# Reshaping a minibinder against a YybH family protein

The target was a YybH family protein from Rhodobacterales: MKLMTTLATAFLLSPLASFADGHQAELEAELLAFNDRFNAYAEAHDVDGIVSLYGEESLWIAPKTPPAPAPVLARQTFSFLVANEGSISHTVDHLTISDDGTQAVMIGDAIVLVEKAGLDFTGTYLFVLEKEGDTWEIVADMFNQHVEE

The starting binder was: GEEMSFEDFKALVERVSPDVEGTENFSEEELRRYHEGFLAALKEEGYEDVDDLEDPEAQAEFLRGILILGVANEESKRR

Modelled complex:
């Protein structure tokens, strides 16, 4: 006679673990909304909006170059995109949030098309973000390009 | 002022090229597109031409972002 005992393992989340999971989910939603704002500003051709997402002391780290002031480089780059009817959009493929919820790393594809200038490529962007009061800002923007197959 | 000519644009690119590795690989067609795009970007920022960026370093810096994108695009198409 074969006795089949079904063990229902109830995982009881501690109040602290449930609280941490809820806070993590809230921070993730804030950062996804940040990405939505980036993409919305890019779609609206709102250079001031895009630049406002960068911290005053933030860094722009392009391939093969030393870090440079991101508010300056972001304005120049996005003004070029806007003036030439270009587009950029970001996906969010990886998101890591510090234990204290004050810093995050966001990584995804940057999809760039400026047909008038012959630019059509995808690369990877990496944002380091810091939470200032109730808002997130970019403190470092590093990127590269993918090689097409 | 007058709009920067393509020859003057190429001279500006040469001045910036030590700071952006890979610009030596641009074709003339690519350079002409970047020239037109650069002029448009200046107007977007409220400049009538490059001469409104009174400082040669400001002129070079304004172009740097564009050239970085151009190199990224070219390198994305290499094997």
């Amino acid at each position: 006679m074969k006795l089949m005992t079904t063990l229902a393992t109830a995982f009881l989340l501690s109040p602290l673990a449930s609280f941490a999971d809820g806070h993590q989910a809230e921070l993730e939603a804030e950062l996804l909304a940040f990405n939505d704002r980036f993409n919305a500003y890019a779609e609206a051709h709102d250079v001031d909006g895009i630049v406002s997402l960068y911290g005053e002391e933030s860094l722009w780290i392009a391939p093969k170059t030393p870090p440079a002031p991101a508010p300056v480089l972001a304005r120049q780059t996005f003004s070029f995109l806007v003036a030439n009817e270009g587009s950029i959009s970001h996906t969010v493929d990886h998101l890591t949030i510090s234990d204290d919820g004050t810093q995050a790393v966001m990584i995804g594809d940057a999809i760039v098309l400026v047909e008038k200038a012959g630019l059509d490529f995808t690369g990877t962007y990496l944002f380091v973000l810091e939470k200032e009061g109730d808002t997130w800002e970019i403190v470092a923007d590093m990127f590269n390009q993918h090689v097409e197959e | 002022g007058e709009e920067m000519s393509f020859e003057d644009f190429k001279a500006l690119v040469e001045r910036v090229s030590p700071d952006v590795e890979g610009t030596e690989n641009f074709s003339e067609e690519e350079l002409r597109r970047y020239h037109e795009g650069f002029l448009a970007a200046l107007k977007e920022e409220g400049y009538e031409d490059v001469d409104d960026l009174e400082d040669p370093e400001a002129q070079a810096e304004f172009l740097r972002g564009i050239l970085i994108l151009g190199v990224a695009n070219e390198e994305s198409k290499r094997r």

All structures and binding effects described here were computed, not measured.

## The end of helix 3 and the face of helix 2

The first mutant combined N73R and K77P. The binder's Asn73 had hydrogen-bonded to the target backbone at Gly118 and Asp120 and rested against Leu119 and Phe121. Its Lys77 had bonded to the same Asp120 backbone and formed a salt bridge with target Glu148. Relative to the starting design, the pair made a far poorer predicted binder. No reliable pose emerged, probably because those polar bonds were disrupted, though proline may also have distorted the helix.

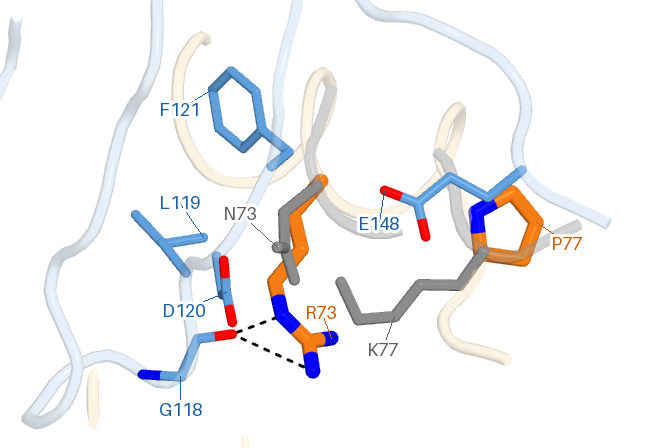
N73R and K77P near target Gly118 to Phe121 and Glu148, with old side chains gray, new ones orange and target residues blue. These views use one predicted model apiece and draw its polar contacts as dashes; the discussion ignores those that don't recur across predictions.

G37D and R64H replaced a glycine whose backbone hydrogen-bonded to target Asn84 and an arginine with no steady target contact. Together they greatly hindered modelled binding. The complex could not be placed with confidence; aspartate may have crowded a close approach to the target.

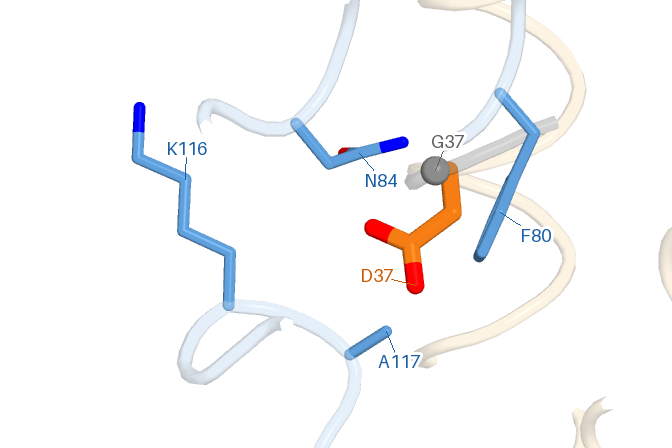
G37D beside target Phe80, Asn84, Lys116 and Ala117.

The next mutant carried R33K, E44K and E75Y. Binder Arg33 had touched target Ala117 and Gly118, Glu44 had touched target Ser79 and Ala83, and Glu75 had salt-bridged target Lys64 and hydrogen-bonded to Gln145. The prediction was that binding weakened sharply. Lys33 kept only Ala117, Lys44 shifted to target Val82 and Ala83, and binder Ala40 lost Ala83. Tyr75 still reached both partners but offered Lys64 only a hydrogen bond, so the missing charge plausibly contributed.

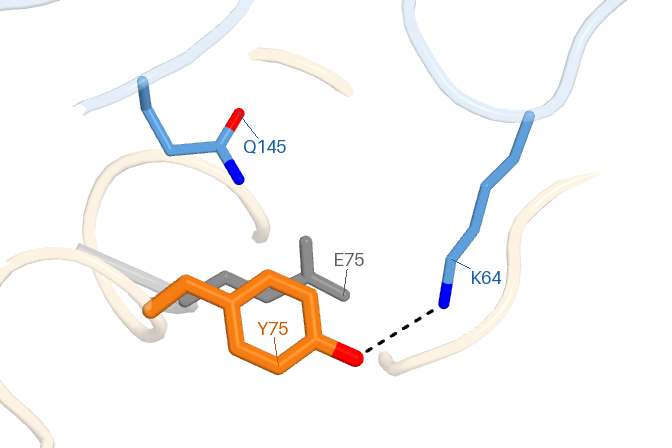
E75Y with target Lys64 and Gln145.

E75M and S76I altered that same glutamate and a serine joined backbone to backbone with target Glu148. This mutant was a much poorer predicted binder than the working design, still the starting sequence. It had no dependable pose, perhaps partly because methionine could not replace the salt bridge.

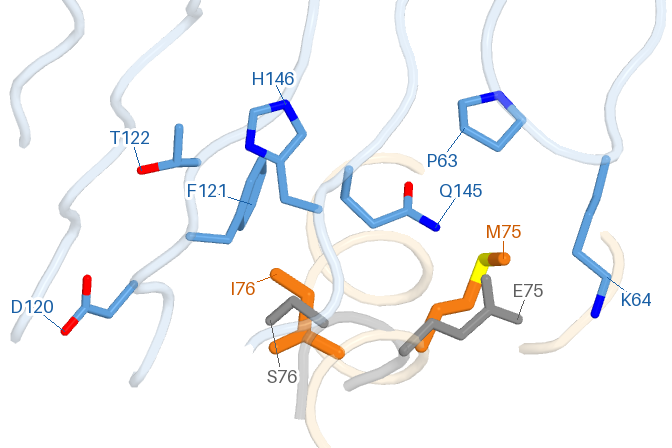
E75M and S76I near target Lys64, Phe121 and Gln145.

## Around the target's Gln76

E21P and E61Q changed a loop glutamate lying against target Lys64 and a helix 3 glutamate whose backbone bonded to target Gln76. For this binder, the substitutions helped predicted binding, and both entered the working design. Pro21 stayed against Lys64 and added a backbone hydrogen bond, while Gln61 touched target Val72. A stiffer loop or reduced negative charge could explain the gain, but neither substitution was tested alone.

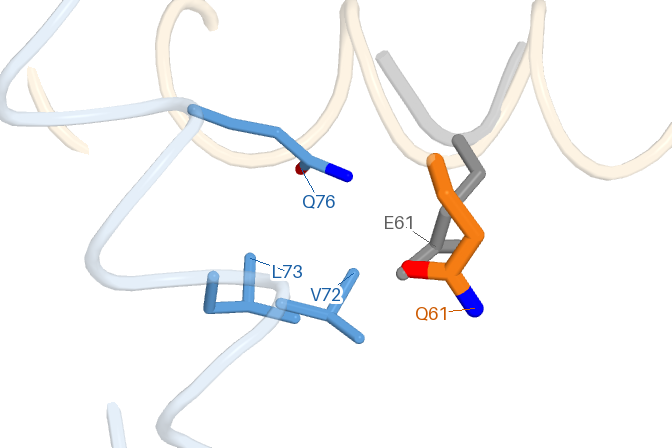
E61Q beside target Val72, Leu73 and Gln76.

E44Q and G65A followed. Binder Glu44 now touched only target Ala83, and Gly65 merely grazed target Leu73 and Thr77. Binding was expected to strengthen, and both were kept. Gln44 reached target Ser79 as well as Ala83, and Ala65 settled against target Gln76, although binder Arg64 lost a contact with Leu73. Alanine favors helices more than glycine does, which may have complemented the added packing.

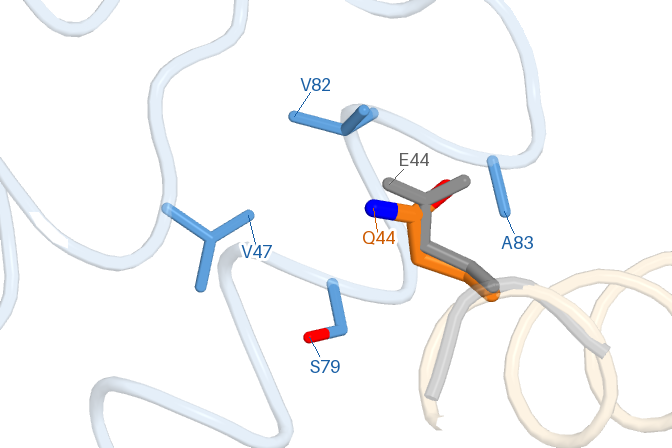
E44Q among target Val47, Ser79, Val82 and Ala83.

A65L and I68W enlarged the alanine on target Gln76 and an isoleucine seated against target Ala62 and Phe143. Compared with the working design, they made a far poorer modelled binder. Leu65 added target Trp60 and Leu73, but Trp68 moved to target Pro63, Lys64 and Thr65, and binder Pro21, Glu45 and Leu69 lost contacts. The extra bulk probably shifted the interface.

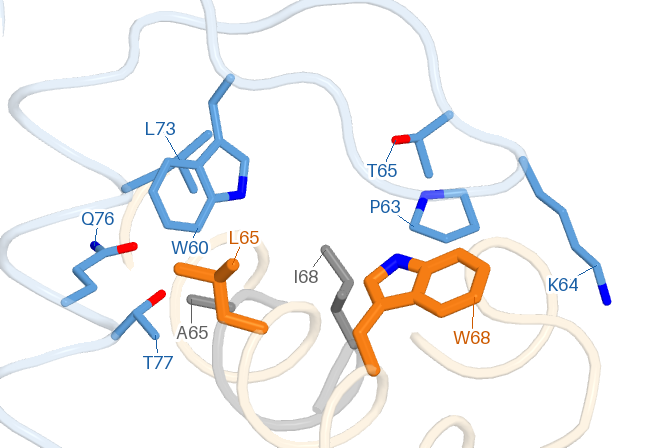
A65L and I68W near target Trp60, Pro63 to Thr65, Leu73 and Gln76.

In the mutant with Q44R, D55N and G70L, the old glutamine had touched target Ser79 and Ala83, the aspartate had no steady partner, and the glycine had brushed target Leu119. The set was roughly binding-neutral in the prediction and was not kept. Arg44 met target Val47, Val82 and Ala83, Leu70 leaned on Leu119, and Asn55 remained unengaged. Gains and losses elsewhere may have cancelled out.

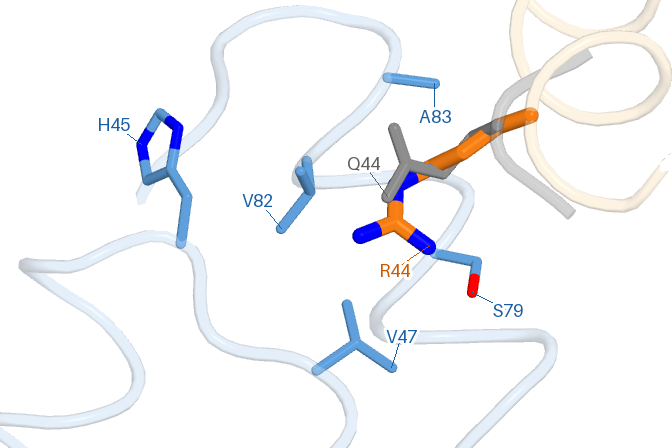
Q44R with target Val47, Ser79, Val82 and Ala83.

E36K, F62W and G70P came next. Binder Phe62 had lain against target Gln76, while Glu36 and Gly70 had scarcely reached target Asn84 and Leu119, respectively. The expectation was stronger binding, and all three joined the working design. Trp62 kept Gln76, Pro70 pressed against Leu119, and Lys36 had no lasting contact. Binder Gln61 gained a hydrogen bond to Gln76, while Leu69 lost target Phe80 and Leu119. Helix 3 may have found a better seat, though the contacts singled out no one substitution.

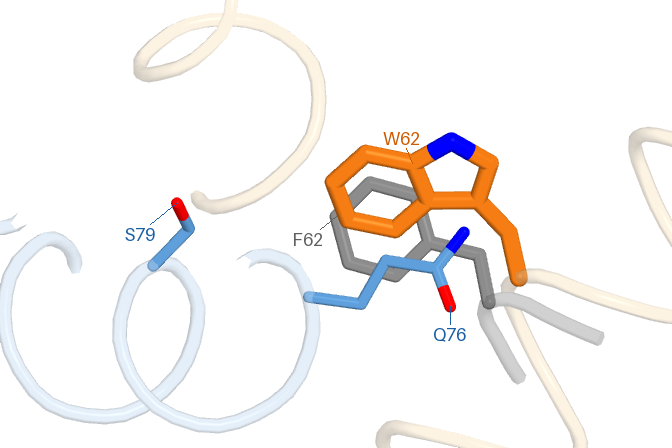
F62W beside target Gln76 and Ser79.

## The middle of helix 3

P21K, F38V and L69I replaced a proline touching target Lys64, a phenylalanine skimming target Phe80 and a leucine resting on target Thr77. The result was a much poorer predicted binder than the working design. Yet the Lys21 backbone bonded to Lys64, Val38 still skimmed Phe80, and Ile69 added target Leu119 and Phe121. These contacts did not explain the drop.

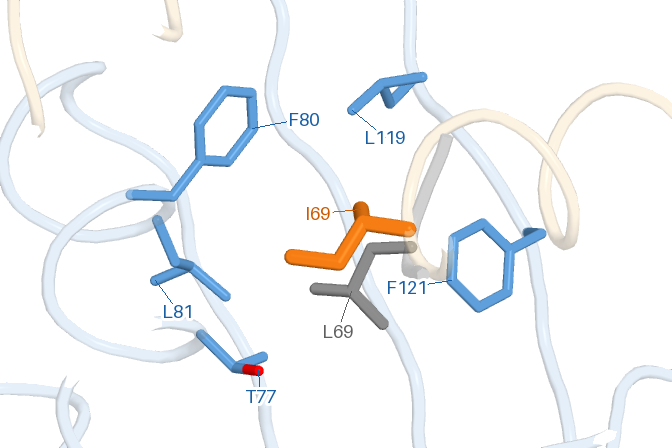
L69I among target Thr77, Phe80, Leu119 and Phe121.

L69K and E75A exchanged that leucine on Thr77 and the glutamate bonded to target Lys64 and Gln145. They severely hindered computed binding. Lys69 touched target Phe121, Ala75 held no steady contact, and binder Ser76 lost its backbone bond to target Glu148. Placing a charge among hydrophobic groups and removing a salt bridge could both have been costly.

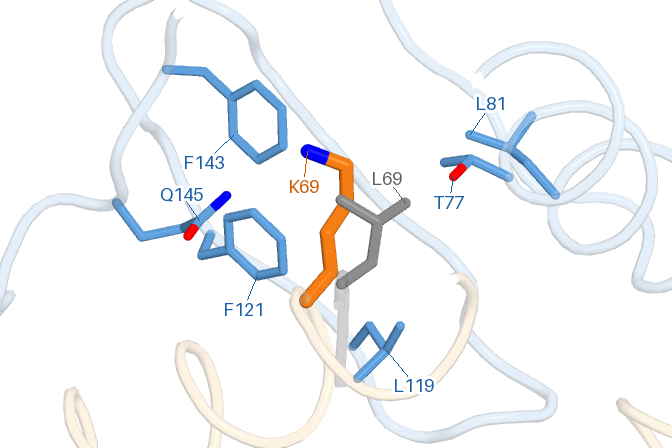
L69K near target Thr77, Leu81, Leu119, Phe121 and Phe143.

## Along the target helix from Arg75 to Asn84

G37A and E45Q changed the glycine bonded to target Asn84 and a glutamate that salt-bridged target Arg75 and hydrogen-bonded to Ser79. The prediction was that binding weakened. Ala37 kept the backbone bond and added target Phe80, but Gln45 lost steady contact altogether, making the missing carboxylate the likelier cause.

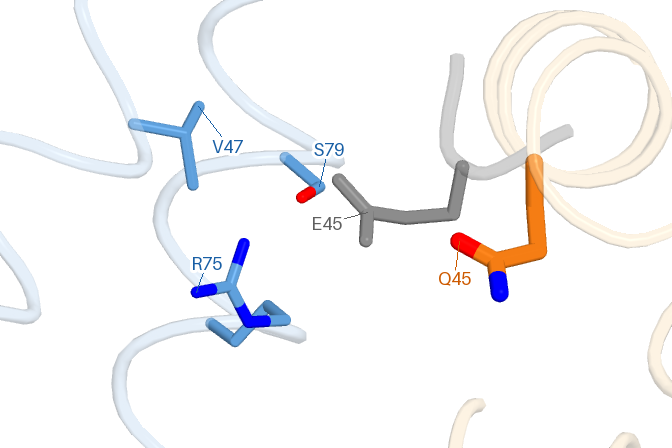
E45Q with target Val47, Arg75 and Ser79.

E45L and R78K replaced the same partner of Arg75 and Ser79, along with an arginine that just reached target Val147. Against the working design, they gave a far poorer modelled binder. Leu45 retained only packing with Ser79, and Lys78 grazed target Glu148 and Glu149. Leucine's inability to form the glutamate's polar bonds probably mattered most.

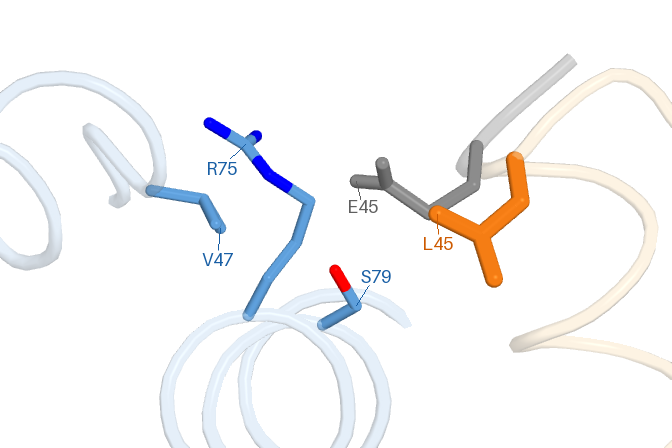
E45L beside target Val47, Arg75 and Ser79.

P21D and I66Q altered the proline against target Lys64 and an isoleucine against target Phe80. The pair strongly hindered predicted binding. No trustworthy pose resulted; polar glutamine may have suited the aromatic ring poorly, and the loop may have loosened.

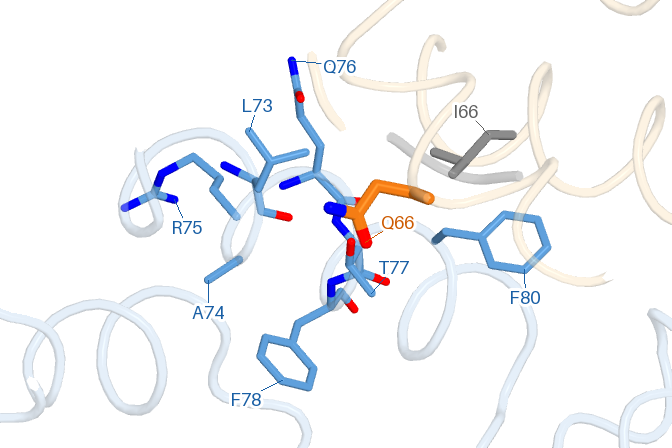
I66Q overlaid on the working design's pose, near target Gln76, Thr77 and Phe80.

W62L and A65Y changed two residues that both lay against target Gln76. Binding was expected to weaken greatly. The pose was uncertain, but as with the earlier Leu65 mutant, a large side chain may have overfilled the space at position 65. Losing tryptophan's broad surface may also have hurt.

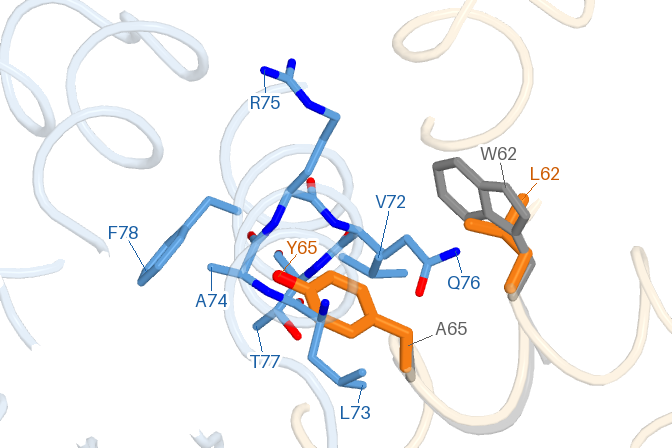
W62L and A65Y superimposed on the working design's pose, along target Val72 to Phe78.

A40H and E45G replaced an alanine touching target Ala83 and the glutamate holding target Arg75 and Ser79. They made a far poorer predicted binder than the working design. No convincing complex formed, possibly because glycine removed the polar bonds and loosened helix 2 while histidine crowded Ala83.

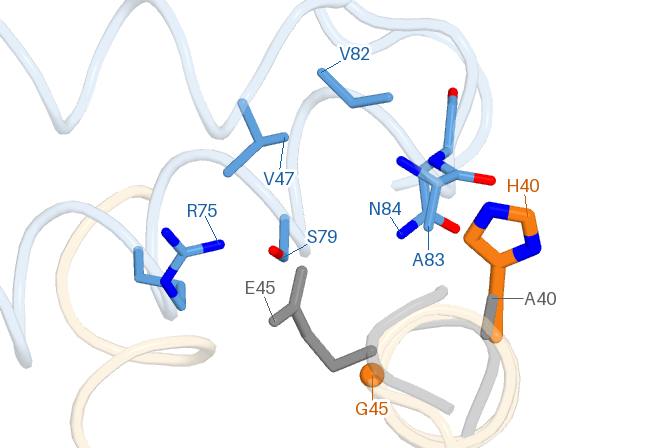
A40H and E45G laid onto the working design's pose, near target Arg75, Ser79 and Ala83.

R33H, G37S and A41I changed residues contacting target Ala117, Asn84 and Phe80, respectively. Together they greatly hindered computed binding. His33 hydrogen-bonded to target Asn84 and the Lys116 backbone, Ser37 bonded to Asn84, and Ile41 spread across target Ser79, Phe80 and Ala83. However, binder Tyr34, Ala40 and Gln44 lost contacts, suggesting that larger side chains at 37 and 41 displaced helix 2.

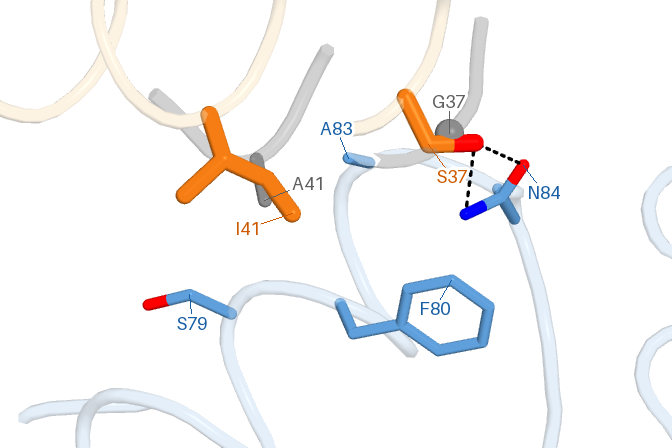
G37S and A41I with target Ser79, Phe80, Ala83 and Asn84.

R33H and E45L again exchanged the arginine on target Ala117 and the glutamate bonded to target Arg75 and Ser79. The prediction was much weaker binding. No pose could be trusted, and the lost carboxylate was again a plausible cause.

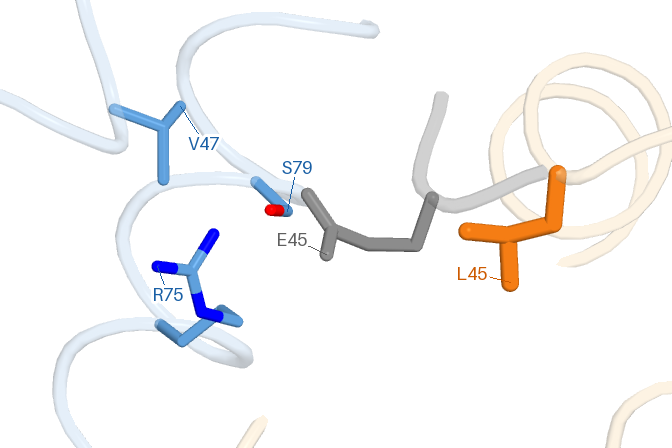
E45L overlaid on the working design's pose, beside target Val47, Arg75 and Ser79.

## The whole interface

The best design carried E21P, E36K, E44Q, E61Q, F62W, G65A and G70P. It was predicted to bind far better than the start, with a confidently modelled interface.

Its sequence was: GEEMSFEDFKALVERVSPDVPGTENFSEEELRRYHKGFLAALKQEGYEDVDDLEDPEAQAQWLRAILILPVANEESKRR

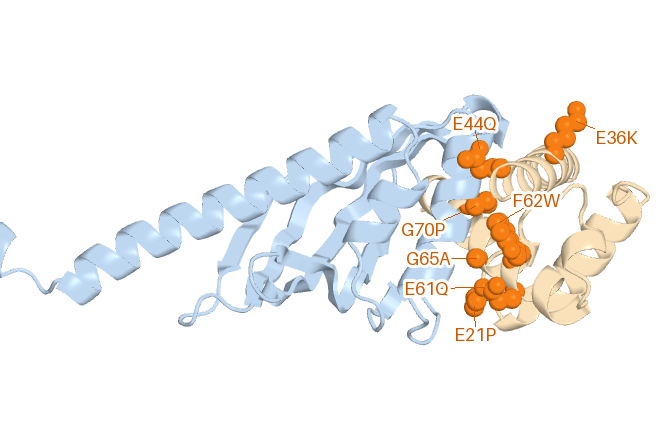
The final complex, with the target pale blue, the binder pale orange and side chains that differ from the start as orange spheres.

The predictions favored keeping the binder's polar anchors: Glu45 for target Arg75 and Ser79, and Glu75 for target Lys64 and Gln145. Every mutant lacking either glutamate fared worse, although each carried other substitutions. They also favored retaining binder Asn73 and Lys77, tested only together, as hydrogen-bond donors to the target backbone around Asp120.

Between those anchors, the favored binder had hydrophobic Ile66, Ile68 and Leu69, an aromatic residue at 62, and small residues at 37, 40, 41 and 65 facing the target helix. Prolines at 21 and 70 and glutamines at 44 and 61 belonged to favorable combinations. The predictions argued against removing the acidic anchors, putting polar groups at 66 or 69, or adding bulk where the helices met closely, even when that bulk made new contacts.